Designing a minibinder against a bacterial winged helix protein

The target is a bacterial winged helix DNA-binding domain-containing protein.

Target sequence: MARELEQTARELQRLDQLLQHRARLGICVLLAGVDRMSFSRLKELLRLTDGNLGAQLRKLEDAGYLSVHKAFIERRPVSWYALTEQGTHALGVHLAGMEMLVKSVERGARGGDG

Starting binder: SSPIIAALFRILRRLERRLRGSRRREIKRLRRELREALKAAEEDDDDDKFETIVEAVKVLMDLLQLLLEEDDQ

The predicted pose of the binder on its target:
């Protein structure tokens, strides 16, 4: 058990650290489910401030995980966000890595947890 | 989309098997709610799935962070 948890922590540190952030992972998972999503919708769903959401989106954009398209709806500026191919791939790899880590801990705990 | 959501379900299911007590019950409820919300969204265009997805991500990250903090401390 302790040895498996120690190995799990090392493997977690090898994961994409950009996605080891609750808000950034949430942004990417939401965007994977749609073609695009507006800043306002992401803010509502994640319950973040404008500043915090903007900072997280910028980090993902700078890494090439998101694209932004600025448009107007009823004369109001709207920023639309979508995962790039790079972002979609990185998200899939990250979730697969998380699944493998959880699976590793599950094997280490077999039969011993009463 | 579907591959990402499938991965999320697999991770949550494995966490459920590892956990006990209230944490296990929380994951079990969350998996049921997410499954129901996704099924409803297939029939209607329903926004409830997004709120459930956000909760699932939050719970997943909290539990994994707990495991990491136990090793790093």

Every structure and binding effect here is computed, and none has been measured.

1. The first mutant pairs I11S with D47E. Ile11, in binder helix 1, rests against the target's Leu95 and Glu99, while Asp47, in helix 3, forms a salt bridge with target Arg41. The result is a far poorer predicted binder than the starting design, which stays the reference. No reliable bound arrangement emerges. Putting a small polar serine against Leu95 is a plausible cause, though the two mutations cannot be separated.

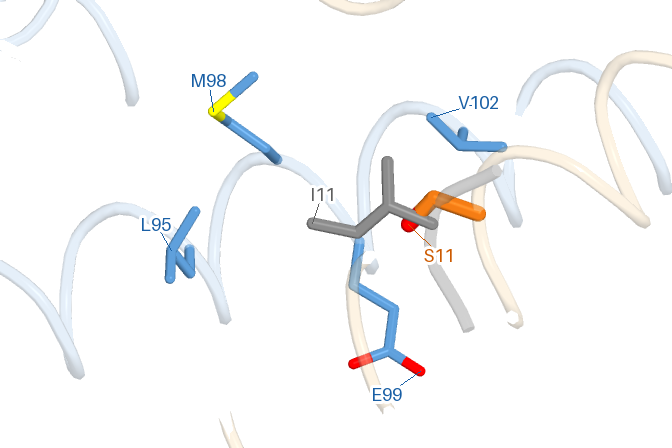
I11S beside target Leu95 and Glu99, with the old side chain gray, the new one orange and target residues blue. Only one of the repeated predictions is pictured each time, with dashes for its possible hydrogen bonds; the description keeps to bonds found in a majority of the models.

2. R18V replaces a helix 1 arginine that lies against the target's Val105 and Ala109. It is predicted to boost binding and becomes the reference. The valine touches target Glu106, and binder Ile53 picks up target Leu30. A compact side chain may settle more easily here than a long, charged one.

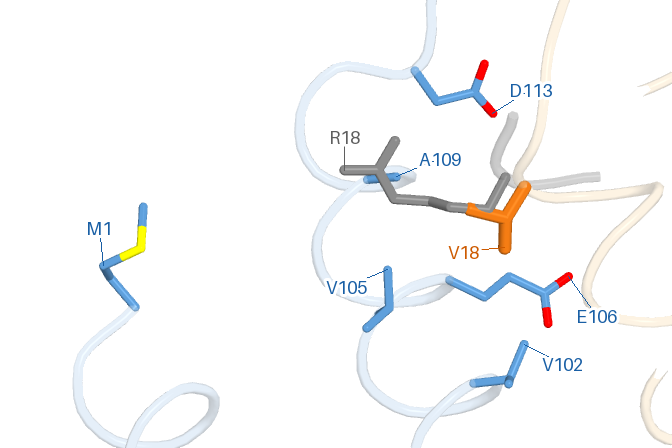
R18V with target Val105, Glu106 and Ala109.

3. I53L alters a helix 3 residue in contact with target Val29 and Leu30. Predicted binding hardly moves, so Ile53 stays. Leucine keeps only Val29, suggesting that the Leu30 contact adds little.

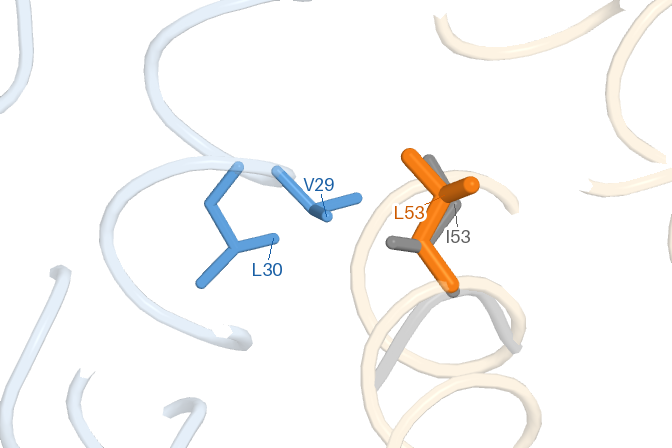
I53L with target Val29 and Leu30.

4. Next come I11L and L60W. Binder Ile11 meets the target's Leu95 and Glu99, and Leu60, in helix 3, meets its Met98. The pair is predicted to diminish binding sharply and is dropped. Leu11 leaves Leu95 for target Met98 and Val102 while keeping Glu99, and Trp60 spreads across target Leu25, Leu95 and Met98. The bulky ring may crowd the space between the helices, or position 11 may need isoleucine's shape.

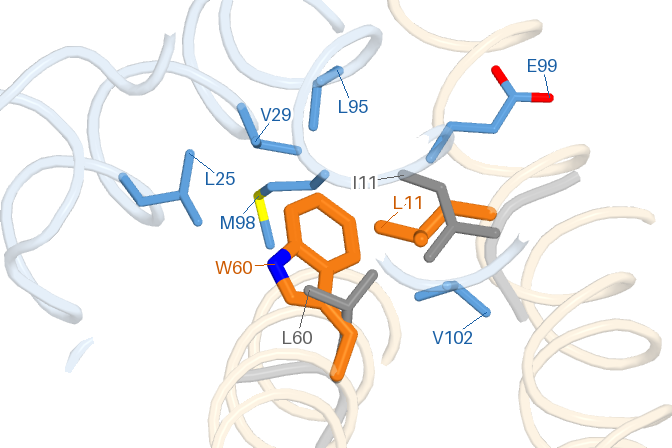
I11L and L60W among target Leu25, Leu95, Met98, Glu99 and Val102.

5. This mutant carries R14Q and V57T. Binder Arg14 forms salt bridges with target Glu99 and Glu106 and lies by Val102 and the like-charged Lys103; binder Val57 sits on target Leu25, Gly26 and Val29. It is a poorer predicted binder, and the reference stands. Gln14 hydrogen-bonds to Glu99 and still touches Lys103 but cannot form salt bridges, while Thr57 retains only Leu25. Either the lost charge or a hydroxyl in a greasy patch could be responsible.

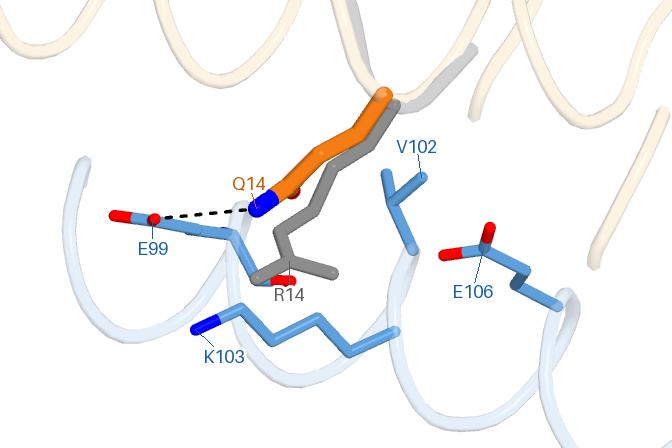
R14Q with target Glu99, Val102, Lys103 and Glu106.

6. I4V and L67V each trim a hydrophobic side chain. Ile4, early in helix 1, contacts target Ala32, Leu91 and Leu95, and Leu67, late in helix 3, contacts target Val105. Together they are predicted to boost binding, and both enter the reference. Each valine keeps the old partners, and Val4 adds target Val29, although binder Ile53 loses touch with Val29 and Leu30. Smaller residues may let the helices seat better, but neither mutation can be credited alone.

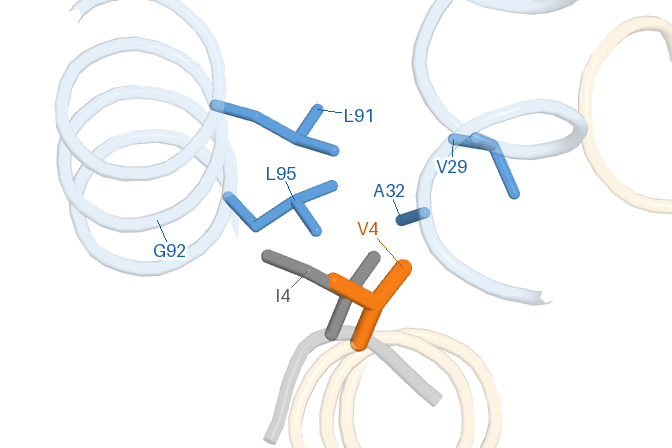
I4V with target Val29, Ala32, Leu91 and Leu95.

7. L68F puts an aromatic ring where a helix 3 leucine touches target Leu101. This makes a poorer predicted binder, so leucine remains. Phenylalanine reaches target Thr8, Leu12 and Val105 as well as Leu101, while distant binder Asp47 slips away from target Arg41. Despite its wider reach, the ring may be too large to fit without shifting the helix.

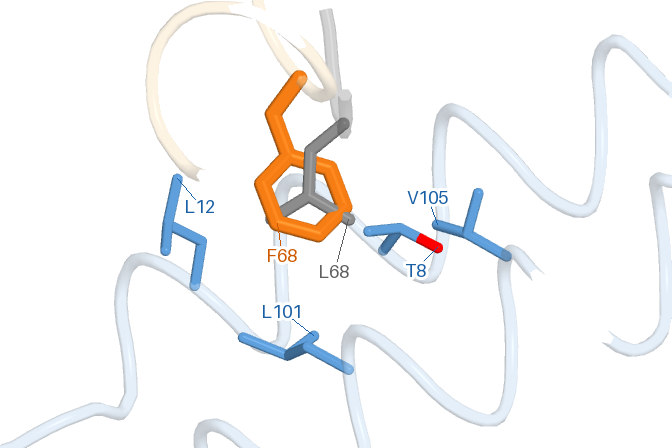
L68F with target Thr8, Leu12, Leu101 and Val105.

8. Q73S changes the binder's last residue, which has no lasting contact with the target. Predicted binding is essentially unchanged, as is the reference. Serine only grazes target Met1, as might be expected of a loose tail.

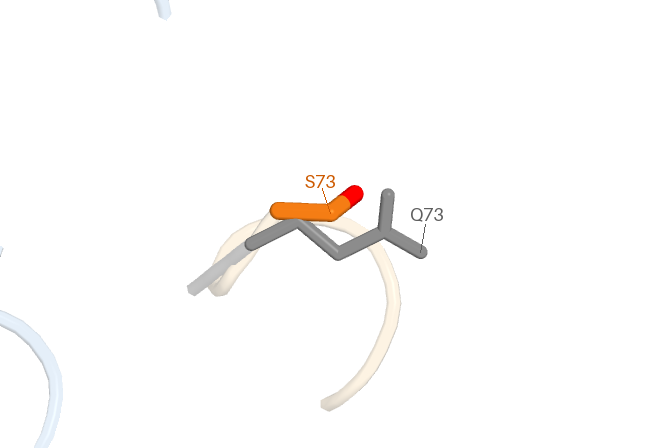
Q73S, with no target residue near enough to draw.

9. In helix 3, L64I reshapes a side chain resting on target Met98. The prediction stays level and the mutation is not kept. Isoleucine holds Met98 and adds target Val102, and binder Asp72 now meets target Glu4. Either hydrophobic shape seems to serve.

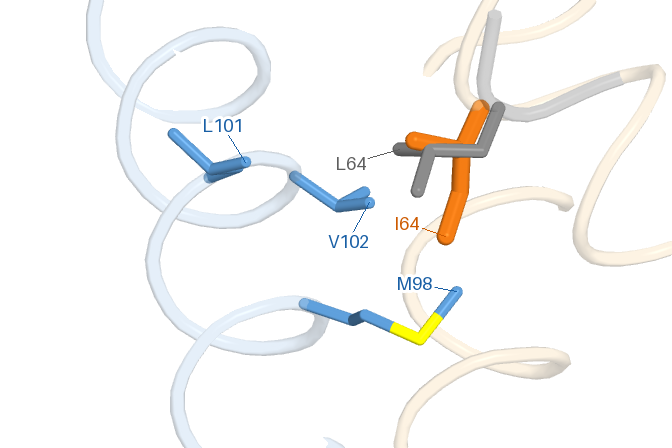
L64I with target Met98, Leu101 and Val102.

10. R17K swaps a helix 1 arginine that forms a salt bridge with target Glu106. The mutant is a comparable predicted binder, and Arg17 stays. Lysine loses the bridge and sits near the like-charged target Arg110. The bridge seems dispensable, perhaps because binder Arg14 also pairs with Glu106.

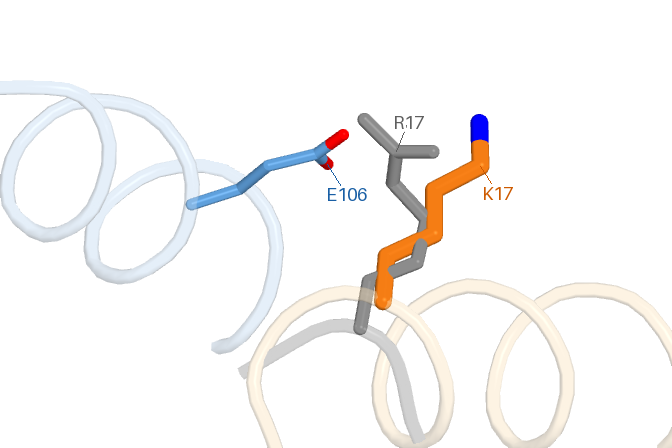
R17K with target Glu106.

11. V4M arrives with M61L. Binder Val4 nestles among target Val29, Ala32, Leu91 and Leu95, and Met61, in helix 3, lies along target Gln20, His21, Arg22 and Leu25. Their replacement is predicted to diminish binding greatly, and neither mutation is retained. Met4 gives up Val29 and Ala32 for target Thr88 and Gly92, while Leu61 loses the loop residues Gln20 and His21. Methionine may be too long for the first site, and leucine too short for the second.

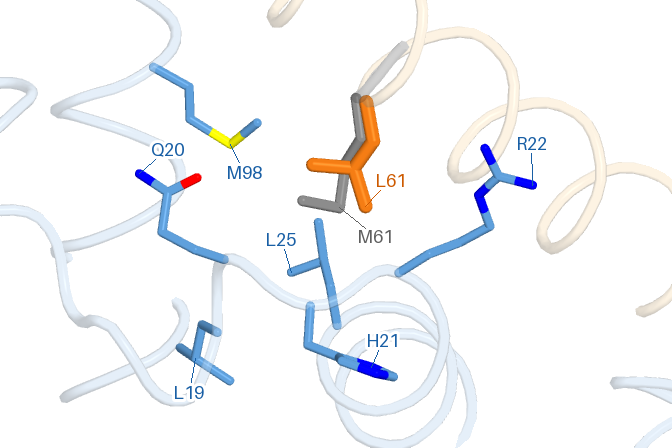
M61L with target Gln20, His21, Arg22 and Leu25.

12. Q73N returns to the binder's terminal glutamine, which lacks a steady partner. It makes no real difference to predicted binding and is set aside. Like serine, asparagine just brushes target Met1, so this position probably contributes little.

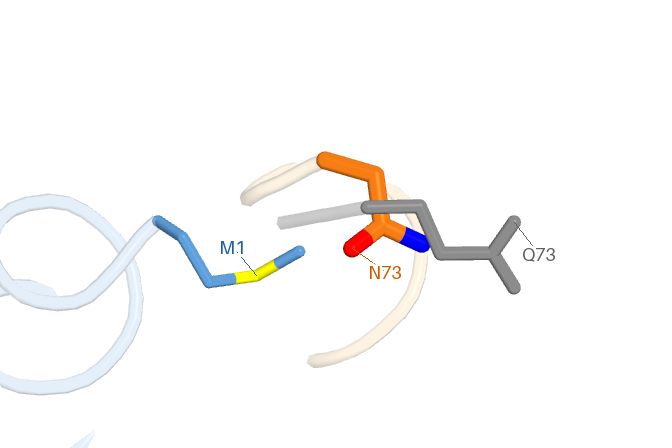
Q73N with target Met1.

13. D62R and D71H remove acidic residues from helix 3: Asp62 forms a salt bridge with target Arg22, and Asp71 touches target Val105. Predicted binding holds steady, and the reference is unchanged. Arg62 scarcely meets Arg22, His71 contacts target Leu5 as well as Val105, and binder Asp47 loses target Arg41. The Arg22 bridge may matter little, unless histidine compensates for it.

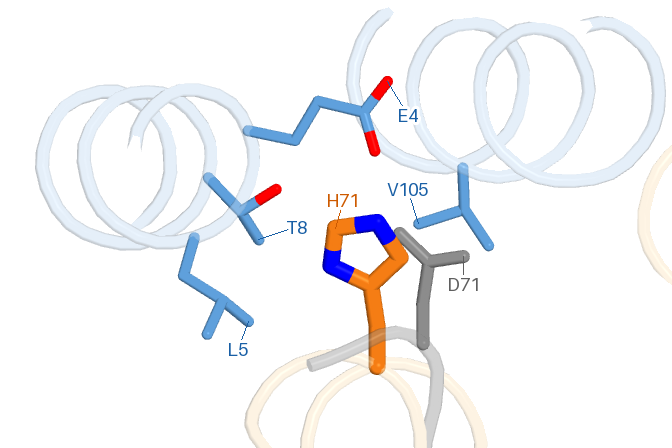
D71H with target Leu5 and Val105.

14. R10K and D62Y alter binder residues that form salt bridges with target Glu99 and Arg22, respectively. The mutant is a poorer predicted binder and goes no further. Lys10 touches Glu99 without bridging to it, Tyr62 finds no stable partner, and binder Asp47 again loses target Arg41. Since the previous mutant tolerates losing Asp62, suspicion falls on R10K, though tyrosine could carry its own cost.

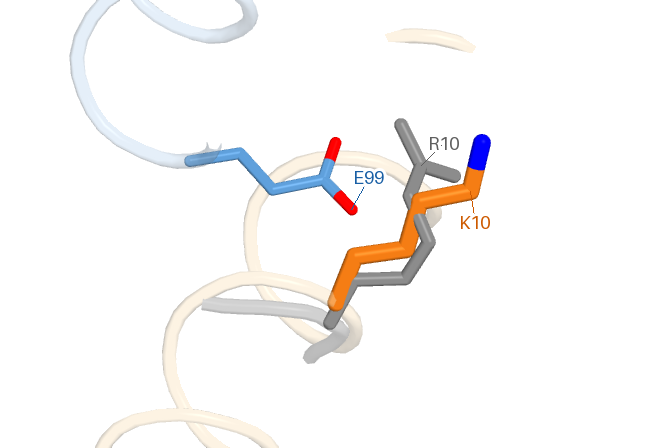
R10K with target Glu99.

15. L68I revisits the binder leucine beside target Leu101. Predicted binding is about the same, so the reference keeps Leu68. Isoleucine trades Leu101 for target Thr8 and Leu12. Set beside the phenylalanine result, this suggests that size matters more here than branching.

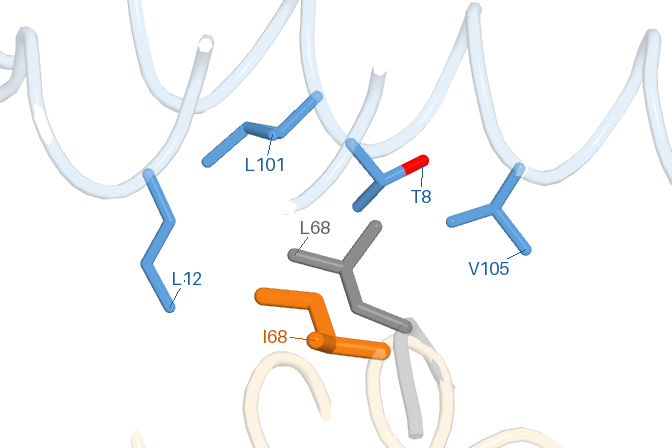
L68I with target Thr8, Leu12 and Leu101.

16. K58Y and D71A both fall in helix 3, where Lys58 lies against target Arg22 and Asp71 against target Val105. The pair yields a better predicted binder and becomes the reference. Both positions keep their partners, so the explanation may lie in chemistry. Tyrosine removes a positive charge next to arginine and offers it an aromatic face, while alanine favors a helix and takes a charge away from a hydrophobic neighbor. Either or both may help.

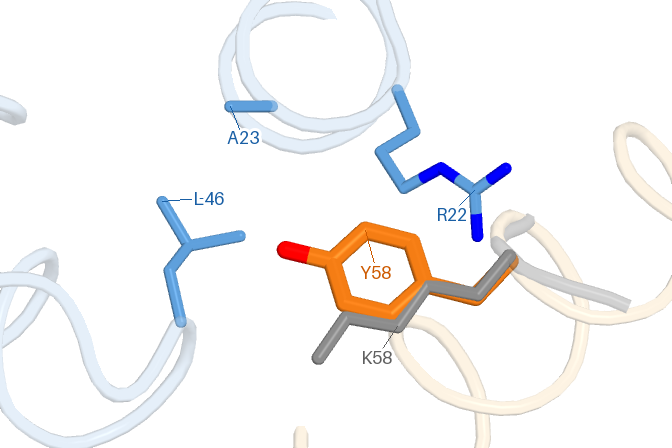
K58Y with target Arg22, Ala23 and Leu46.

17. V18I and D47N change binder residues touching target Glu106 and Arg41, respectively. Predicted binding neither rises nor falls appreciably, and the reference stands. Ile18 adds target Val105, and Asn47 hydrogen-bonds to Arg41, suggesting that position 47 can do without a charge.

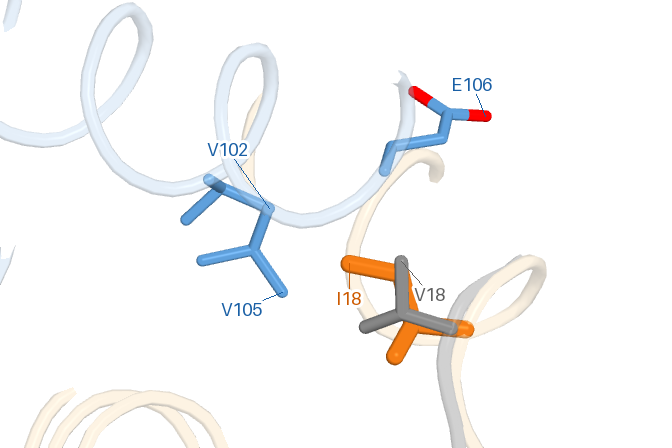
V18I with target Val105 and Glu106.

The best design overall is mutant 16, which carries I4V, R18V, K58Y, L67V and D71A. It is a far better predicted binder than the starting design, with a confidently modelled interface.

Final binder: SSPVIAALFRILRRLERVLRGSRRREIKRLRRELREALKAAEEDDDDDKFETIVEAVYVLMDLLQLVLEEADQ

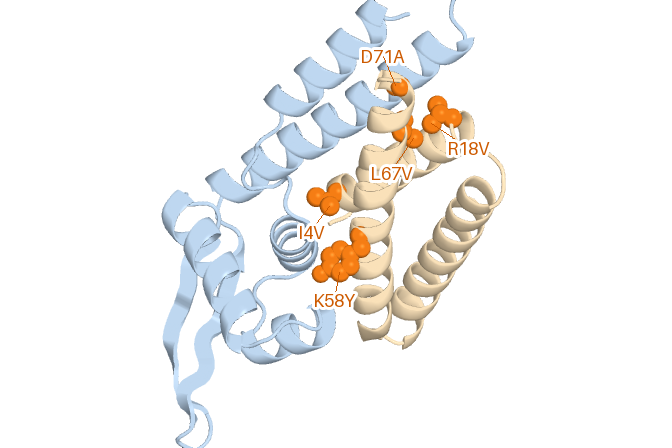
The final complex, with the target pale blue, the binder pale orange and side chains that differ from the start as orange spheres.

The predictions favor a binder whose helices 1 and 3 lay modestly sized hydrophobic residues across this target. In helix 1, that means valine at 4 against target Val29, Ala32, Leu91 and Leu95, isoleucine at 11 against Leu95, and valine or isoleucine at 18. Binder arginines at 10 and 14 complement target Glu99, with Arg14 also reaching Glu106.

In helix 3, binder Phe50, Val54 and Val57 cover the target patch formed by Leu25, Val29, Leu30, Leu45 and Leu46, though the first two are never varied. Binder Leu60 and a leucine or isoleucine at 64 meet target Met98, Met61 reaches the target loop at Gln20 and His21, and Tyr58 lies against target Arg22. Small residues at binder positions 67 and 71 suit target Val105, while 68 takes leucine or isoleucine. Binder positions 17, 53 and 73 tolerate the conservative swaps tried.

The clearest thing to avoid is phenylalanine at binder position 68. Paired mutations also caution against extra bulk at 4 or 60, polar residues at 11 or 57, and replacing Ile11, Met61, Arg10 or Arg14. Touching more of the target does not by itself make a better predicted binder.